Scientist: The target is a putative pterin-4-alpha-carbinolamine dehydratase from Teredinibacter turnerae.

Target sequence: MPIEIPAAELATAHCEICGKGAQSLTAPEQAAMLKVLDGWRLESLPDTPAAFIKDFQFANFSDALNFVNELGVVAEQESHHPLLTLTWGRVTVSWWSHSIGSVHRNDAVMAAKTDAVYQQRFA

Starting binder: SRRAAEALAENLIEALRRKLIPDLEVVERREEGDTTRILLRGRRRGRERRVELESTLRPERRYIRIRARFYDPDRGKPGELDIIAYPFRDQ

Co-folded model of the target and the binder:
């Protein structure tokens, strides 16, 4: 049975090593994560069949760039890195685990940390 | 433009220096066409860190792509941060 972990708890967790044998989130686990990760969606991308994706809005390009750079630091701290698409006033953040080609618990952790970065500095 | 691509890359380097790798220094910078490659080195927690940063201007698609590879001796594979920036407002 998948457990609904609060977003705040996910945001304080740390990413684990995710090798080729790591287990992707099952469909019920994906649904449980999406319930607690406000505004995130699961979509296919050209490089992966599944990713957690969310759009973040900003008043200008400079704020969007600052968010991208702050998230880049967090990503390197956790050794888990997103795809970031930055437009004027919007950043699209995509998390998935390249080693398994799908979403993993790490991706939910990083999604929650992404929200924390946004809320602390840019909301 | 080339200035915009350089600014995006320098902003990332500055954020990394301030928040993660304070000794981060540019070791090599090479420009080839619309691509700039920057090699950086620094230390974090007594360990050498290398960052390879590739900034590419895609004028026909009106975007800038920044790829950063992070080499950490405690990891087997480099991390890769991939940023696709569309700095031109879609009015």
């Amino acid at each position: 049975m998948p457990i609904e972990i609060p977003a705040a708890e996910l945001a304080t967790a740390h990413c684990e090593i995710c090798g080729k044998g790591a287990q992707s989130l099952t469909a019920p686990e994906q649904a449980a994560m999406l319930k607690v990760l406000d505004g995130w969606r699961l979509e296919s991308l050209p490089d992966t069949p599944a990713a957690f994706i969310k759009d973040f809005q900003f008043a200008n390009f400079s704020d969007a760039l600052n968010f991208v750079n702050e998230l880049g630091v967090v990503a390197e701290q956790e050794s888990h890195h997103p795809l970031l698409t930055l437009t004027w006033g919007r950043v699209t953040v995509s998390w998935w685990s390249h080693s398994i080609g799908s979403v993993h618990r790490n991706d939910a952790v990083m999604a929650a940390k992404t929200d924390a970065v946004y809320q602390q500095r840019f909301a | 433009s080339r200035r915009a691509a350089e600014a995006l890359a320098e902003n990332l380097i500055e954020a990394l220096r301030r928040k993660l790798i304070p000794d981060l220094e540019v070791v090599e910078r090479r420009e080839e066409g619309d691509t700039t490659r920057i090699l950086l080195r620094g230390r974090r927690r007594g360990r050498e860190r290398r960052v390879e940063l590739e900034s590419t201007l895609r004028p026909e698609r009106r975007y800038i792509r920044i790829r950063a590879r992070f080499y950490d001796p405690d990891r087997g594979k480099p991390g890769e941060l991939d940023i696709i920036a569309y700095p031109f407002r879609d009015q």

Colleague: All structures and binding outcomes here are computational estimates, and none has been measured.

Scientist: What does I83->F do in the binder's fifth strand?

Colleague: It is predicted to be harmful, so I83 stays. Isoleucine packs against the target's V68 and L84, while the phenylalanine version cannot be placed reliably. The ring may be too large for that hydrophobic spot.

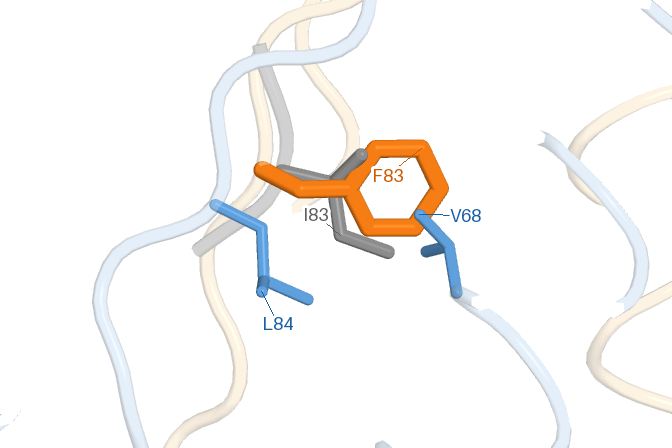
I83->F beside target V68 and L84, with the old side chain gray, the new one orange and target residues blue. Dashes in these pictures mark polar contacts in a single prediction; the discussion ignores those that don't recur across predictions.

Scientist: And L12->H, in the binder's first helix?

Colleague: That is a poorer predicted binder. L12 only grazes the target's N69, yet histidine leaves the binding arrangement uncertain. Perhaps leucine supports the binder's own fold in a way a polar ring cannot.

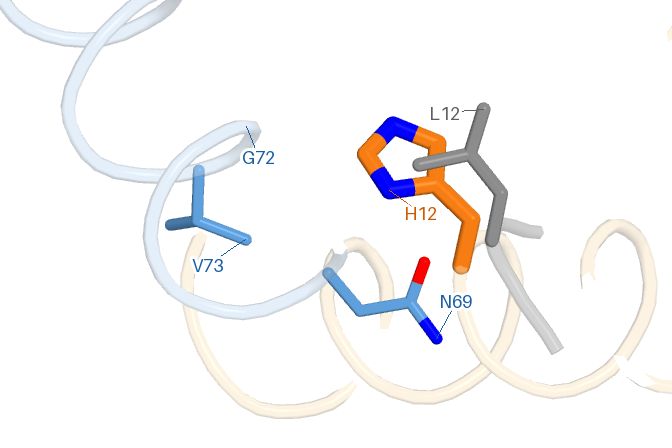
L12->H near target N69, G72 and V73.

Scientist: How about A15->M, a turn further along?

Colleague: It is predicted to be harmless, without any gain. Methionine rests on the target's N69 just as alanine does, so its extra length finds no new partner. The working design keeps alanine.

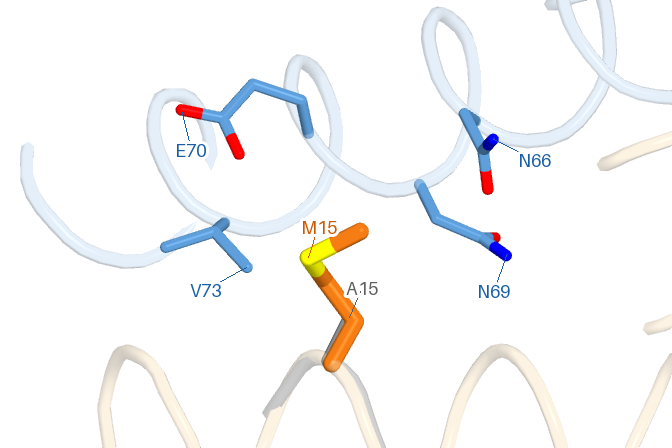
A15->M with target N66, N69, E70 and V73.

Scientist: What comes of K19->R in the same helix?

Colleague: The swap is predicted to be tolerated, but is no improvement and isn't kept. Arginine preserves lysine's salt bridge to target E70 and its packing on V73. Binder L20 picks up V73 too, though the arginine lies near the target's R121, a like charge.

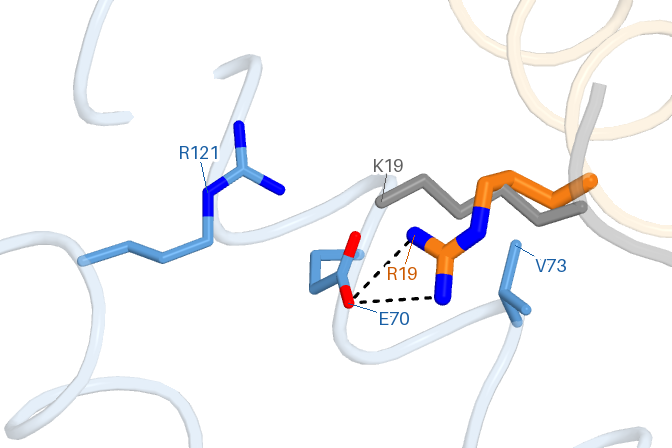
K19->R with target E70, V73 and R121.

Scientist: The next step is R75->P, in a binder loop.

Colleague: Predicted binding is essentially unchanged, and R75 remains. Proline gives up arginine's salt bridge to target E76 and its hydrogen bond and packing with S79. Binder N11 and I84 also lose packing on target L65 and L83. Those contacts appear dispensable here.

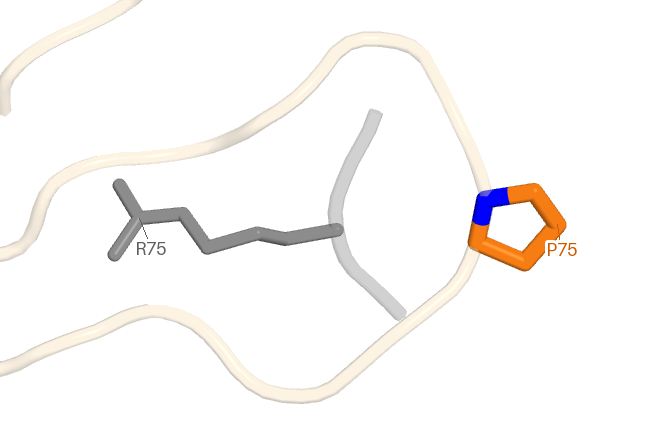
R75->P, with the old binder laid onto the new pose and no target residue close enough to draw.

Scientist: What about K19->W?

Colleague: This is predicted to weaken binding, so lysine stays. Tryptophan still lies against target V73 but cannot form the salt bridge with E70, and binder I84 slips off target L83. Since arginine is tolerated, the positive charge probably matters.

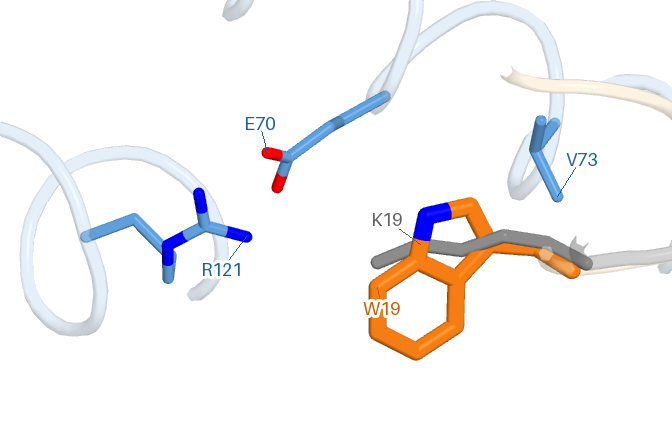
K19->W alongside target E70, V73 and R121.

Scientist: And L12->I?

Colleague: It is computed to be unfavorable and is dropped. As with histidine, no dependable complex emerges, which leucine's faint contact with target N69 doesn't explain. Isoleucine is also hydrophobic, so leucine's particular shape or its greater preference for helices may be what counts.

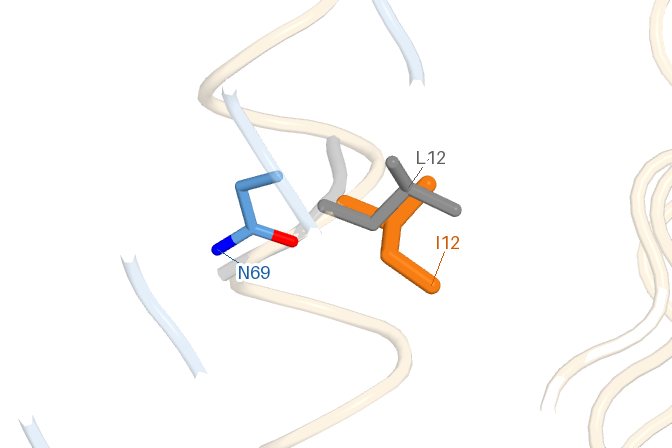
L12->I next to target N69.

Scientist: How does R44->Y fare in the binder's second strand?

Colleague: It is predicted to be helpful and enters the working design. Arginine has no lasting contact with the target, and tyrosine merely brushes Q77. Meanwhile, binder R75 lets go of target E76 and S79. These contacts offer no clear reason for the gain.

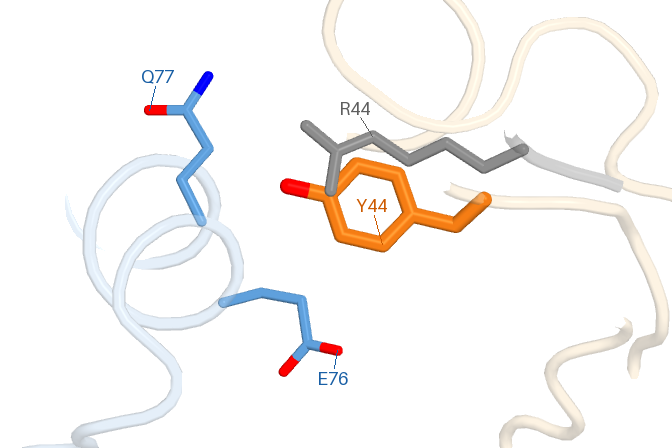
R44->Y near target E76 and Q77.

Scientist: With that in place, what does G79->S do in the loop before the fifth strand?

Colleague: It gives a poorer predicted binder, so glycine is retained. Glycine skims target H81, and serine skims both H81 and E76. However, binder L8, L81 and I83 lose their packing on target F61, G72 and L84, respectively. Even a small side chain may disturb how the binder sits.

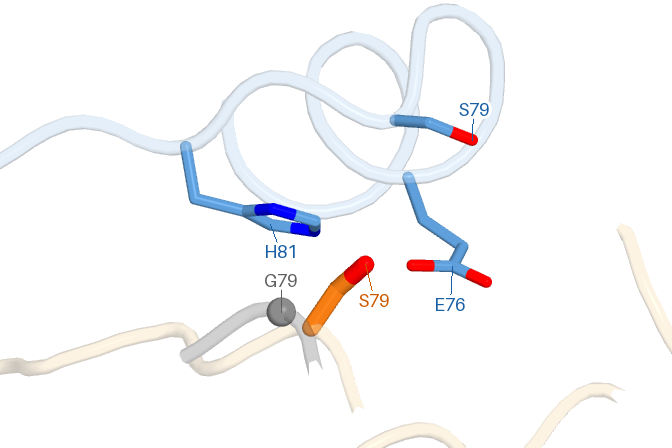
G79->S with target E76, S79 and H81.

Scientist: Then L20->D, back in the first helix?

Colleague: That is predicted to be severely damaging and isn't adopted. Leucine lies against the target's E76 and Q77, whereas the aspartate version has no convincing placement. It probably sacrifices nonpolar packing while bringing a negative charge toward E76.

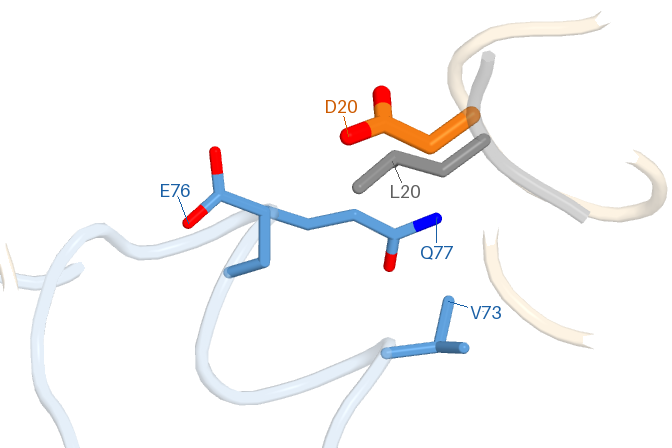
L20->D with target V73, E76 and Q77.

Scientist: What happens with F70->Y in the binder's fourth strand?

Colleague: Binding is predicted to weaken sharply, so F70 stays. Its ring packs on target E76 and H81, and with tyrosine the complex becomes uncertain. The added hydroxyl may lack either room or a hydrogen-bonding partner.

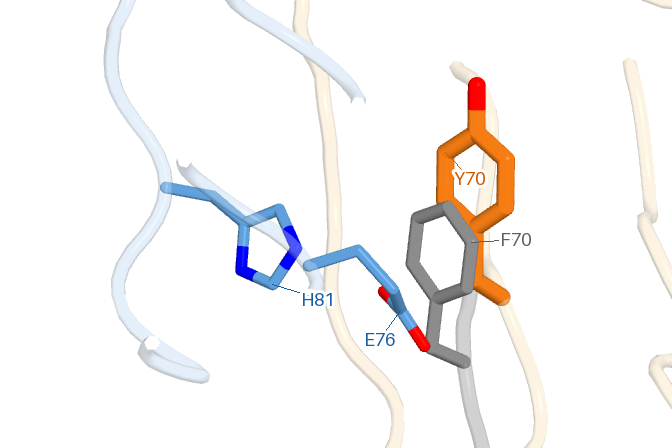
F70->Y beside target E76 and H81.

Scientist: And L8->N, early in the first helix?

Colleague: It is computed to be highly unfavorable and is set aside. Leucine covers target F61 and L65, while asparagine reaches only L65. Binder N11 also loses L65, although binder R75 regains target S79. A polar amide is probably a poor match for this hydrophobic patch.

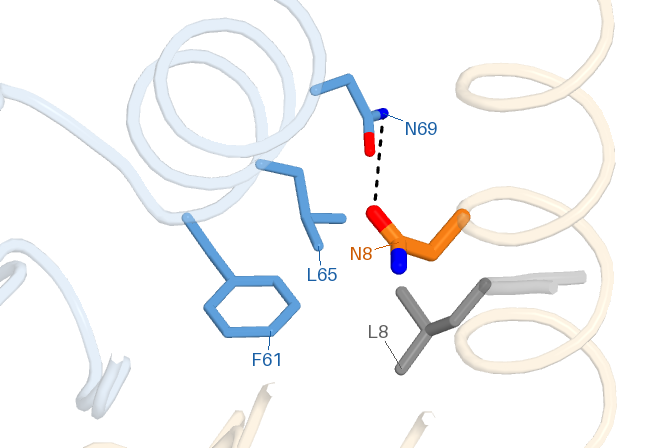
L8->N with target F61, L65 and N69.

Scientist: What does G79->L give?

Colleague: A much poorer predicted binder, so glycine stays again. In place of a design whose glycine lightly touches target H81, there is one that cannot be positioned with confidence. Leucine costs more than serine, suggesting that the loop needs glycine's small size or backbone freedom.

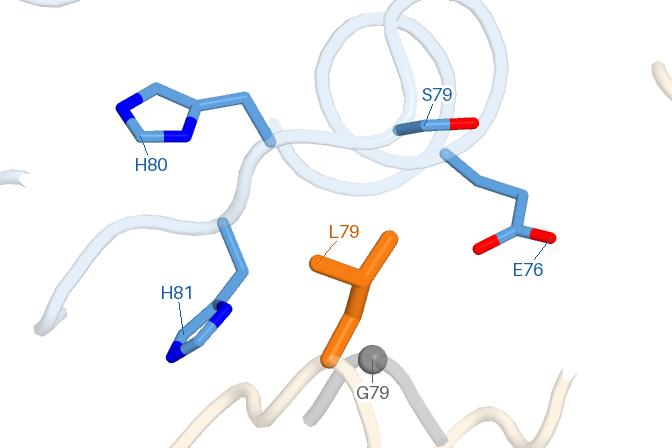
G79->L near target E76, S79, H80 and H81.

Scientist: How about R58->Y in the binder's third strand?

Colleague: This one is predicted to be advantageous and is carried forward. Neither side chain makes steady contact with the target, though binder A15 now settles against target N69. Any benefit is presumably indirect, perhaps because tyrosine suits the strand.

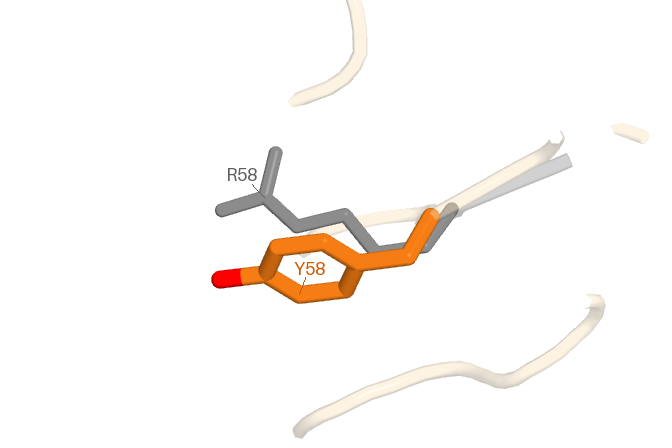
R58->Y, with no target residue near enough to draw.

Scientist: What is the result of K19->F?

Colleague: It is predicted to be very harmful, and lysine remains. Phenylalanine keeps the packing on target V73 but loses both the packing and the salt bridge with E70. Binder R75 pairs with target E76 again, and lysine's charge no longer sits near target R121, but neither seems to compensate. As with tryptophan, the missing charge pair is the likely cost.

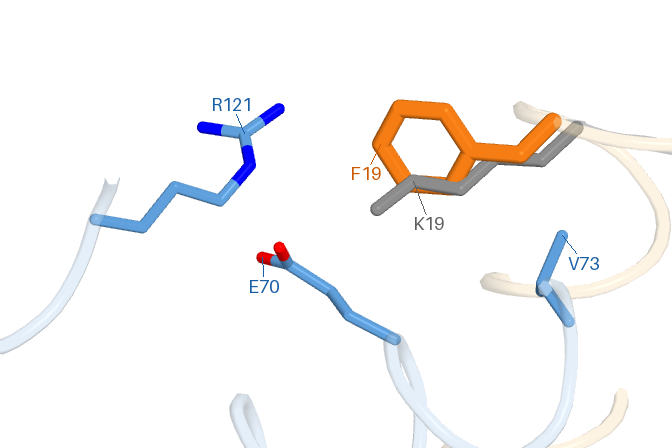
K19->F with target E70, V73 and R121.

Scientist: And E80->P, just before the binder's fifth strand?

Colleague: Proline is predicted to strengthen binding, so it joins the working design. Glutamate makes only glancing contact with target H81 and P82, whereas proline packs against H98. Its ring may also stiffen the loop in a shape that suits the target.

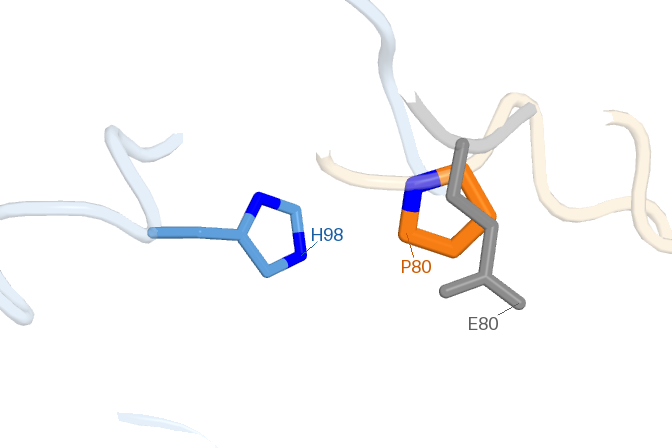
E80->P beside target H98.

Scientist: What about L8->I?

Colleague: It is predicted to be tolerated, with no advantage, so leucine is kept. Both pack on target L65 at this stage. Taken with the asparagine result, that suggests hydrophobic character matters more here than exact branching.

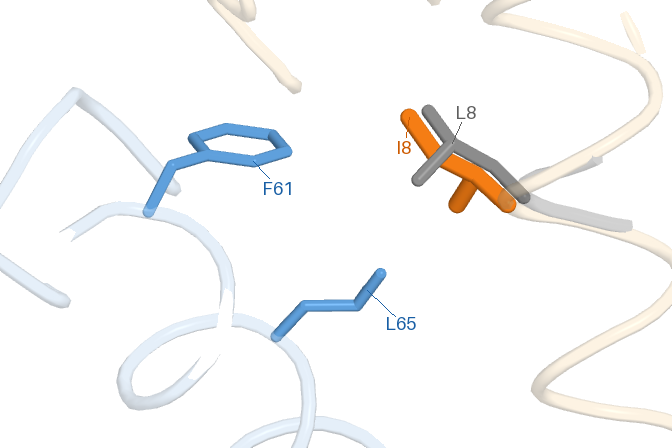
L8->I with target F61 and L65.

Scientist: How does N11->T fare in that helix?

Colleague: The change is computed to be favorable and is kept. Asparagine by now hardly reaches target L65 and N69, while threonine packs on L65 and hydrogen-bonds to N69. Its methyl and hydroxyl seem suited to that mixed surface. Binder L12 also gains packing on N69, and binder P87 forms a backbone hydrogen bond to target W88.

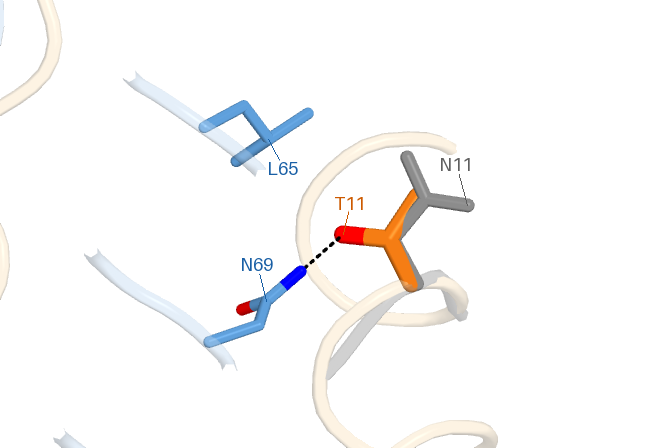
N11->T with target L65 and N69.

Scientist: And A15->S?

Colleague: It is computed to be neutral, so alanine stays. Both residues only lightly touch target N69 and V73, and the hydroxyl adds no bond to the target. With methionine also tolerated, this position looks permissive.

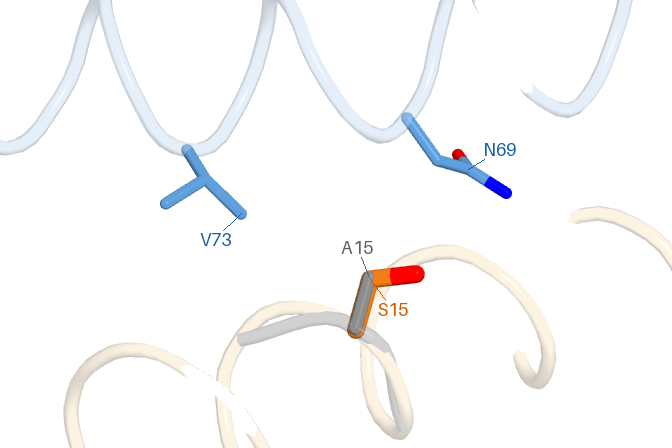
A15->S near target N69 and V73.

Scientist: Which design comes out best overall?

Colleague: The one carrying R44->Y + R58->Y + E80->P + N11->T. It is a far better predicted binder than the start, and its interface is modelled with confidence.

Its sequence is: SRRAAEALAETLIEALRRKLIPDLEVVERREEGDTTRILLRGRYRGRERRVELESTLYPERRYIRIRARFYDPDRGKPGPLDIIAYPFRDQ

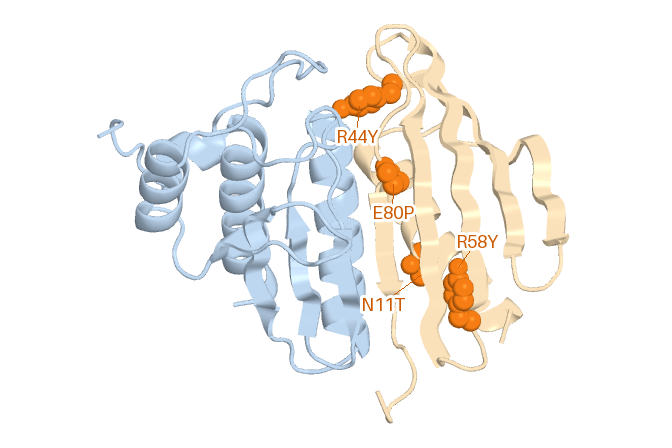
The final complex, with the target pale blue, the binder pale orange and side chains that differ from the start as orange spheres.

Scientist: So what does this target want from a binder?

Colleague: The predictions favor a strand paired with the target's strand edge, and a helix laid against its helical face. Binder D82, I84 and Y86 make backbone hydrogen bonds along target P82, L84 and L86. Binder L81 and I83 supply aliphatic packing, the latter on target V68 and L84, while binder P87 covers target F61.

Along the binder's helix, they favor leucine or isoleucine at 8 against target L65, threonine at 11 for L65 and N69, and leucine at 12. Position 19 suits lysine or arginine, pairing with target E70, and 20 suits leucine against target V73, E76 and Q77. Binder F70 packs on target E76 and H81, and binder R49 forms a salt bridge with E76, though no step tests it. Glycine at 79 and proline at 80 suit the loop, and tyrosines at 44 and 58 are predicted to help for less clear reasons.

Binder positions 15 and 75 appear forgiving. The changes to avoid, on these predictions, are asparagine at 8, histidine or isoleucine at 12, aromatic rings at 19, aspartate at 20, and added bulk at 70, 79 or 83.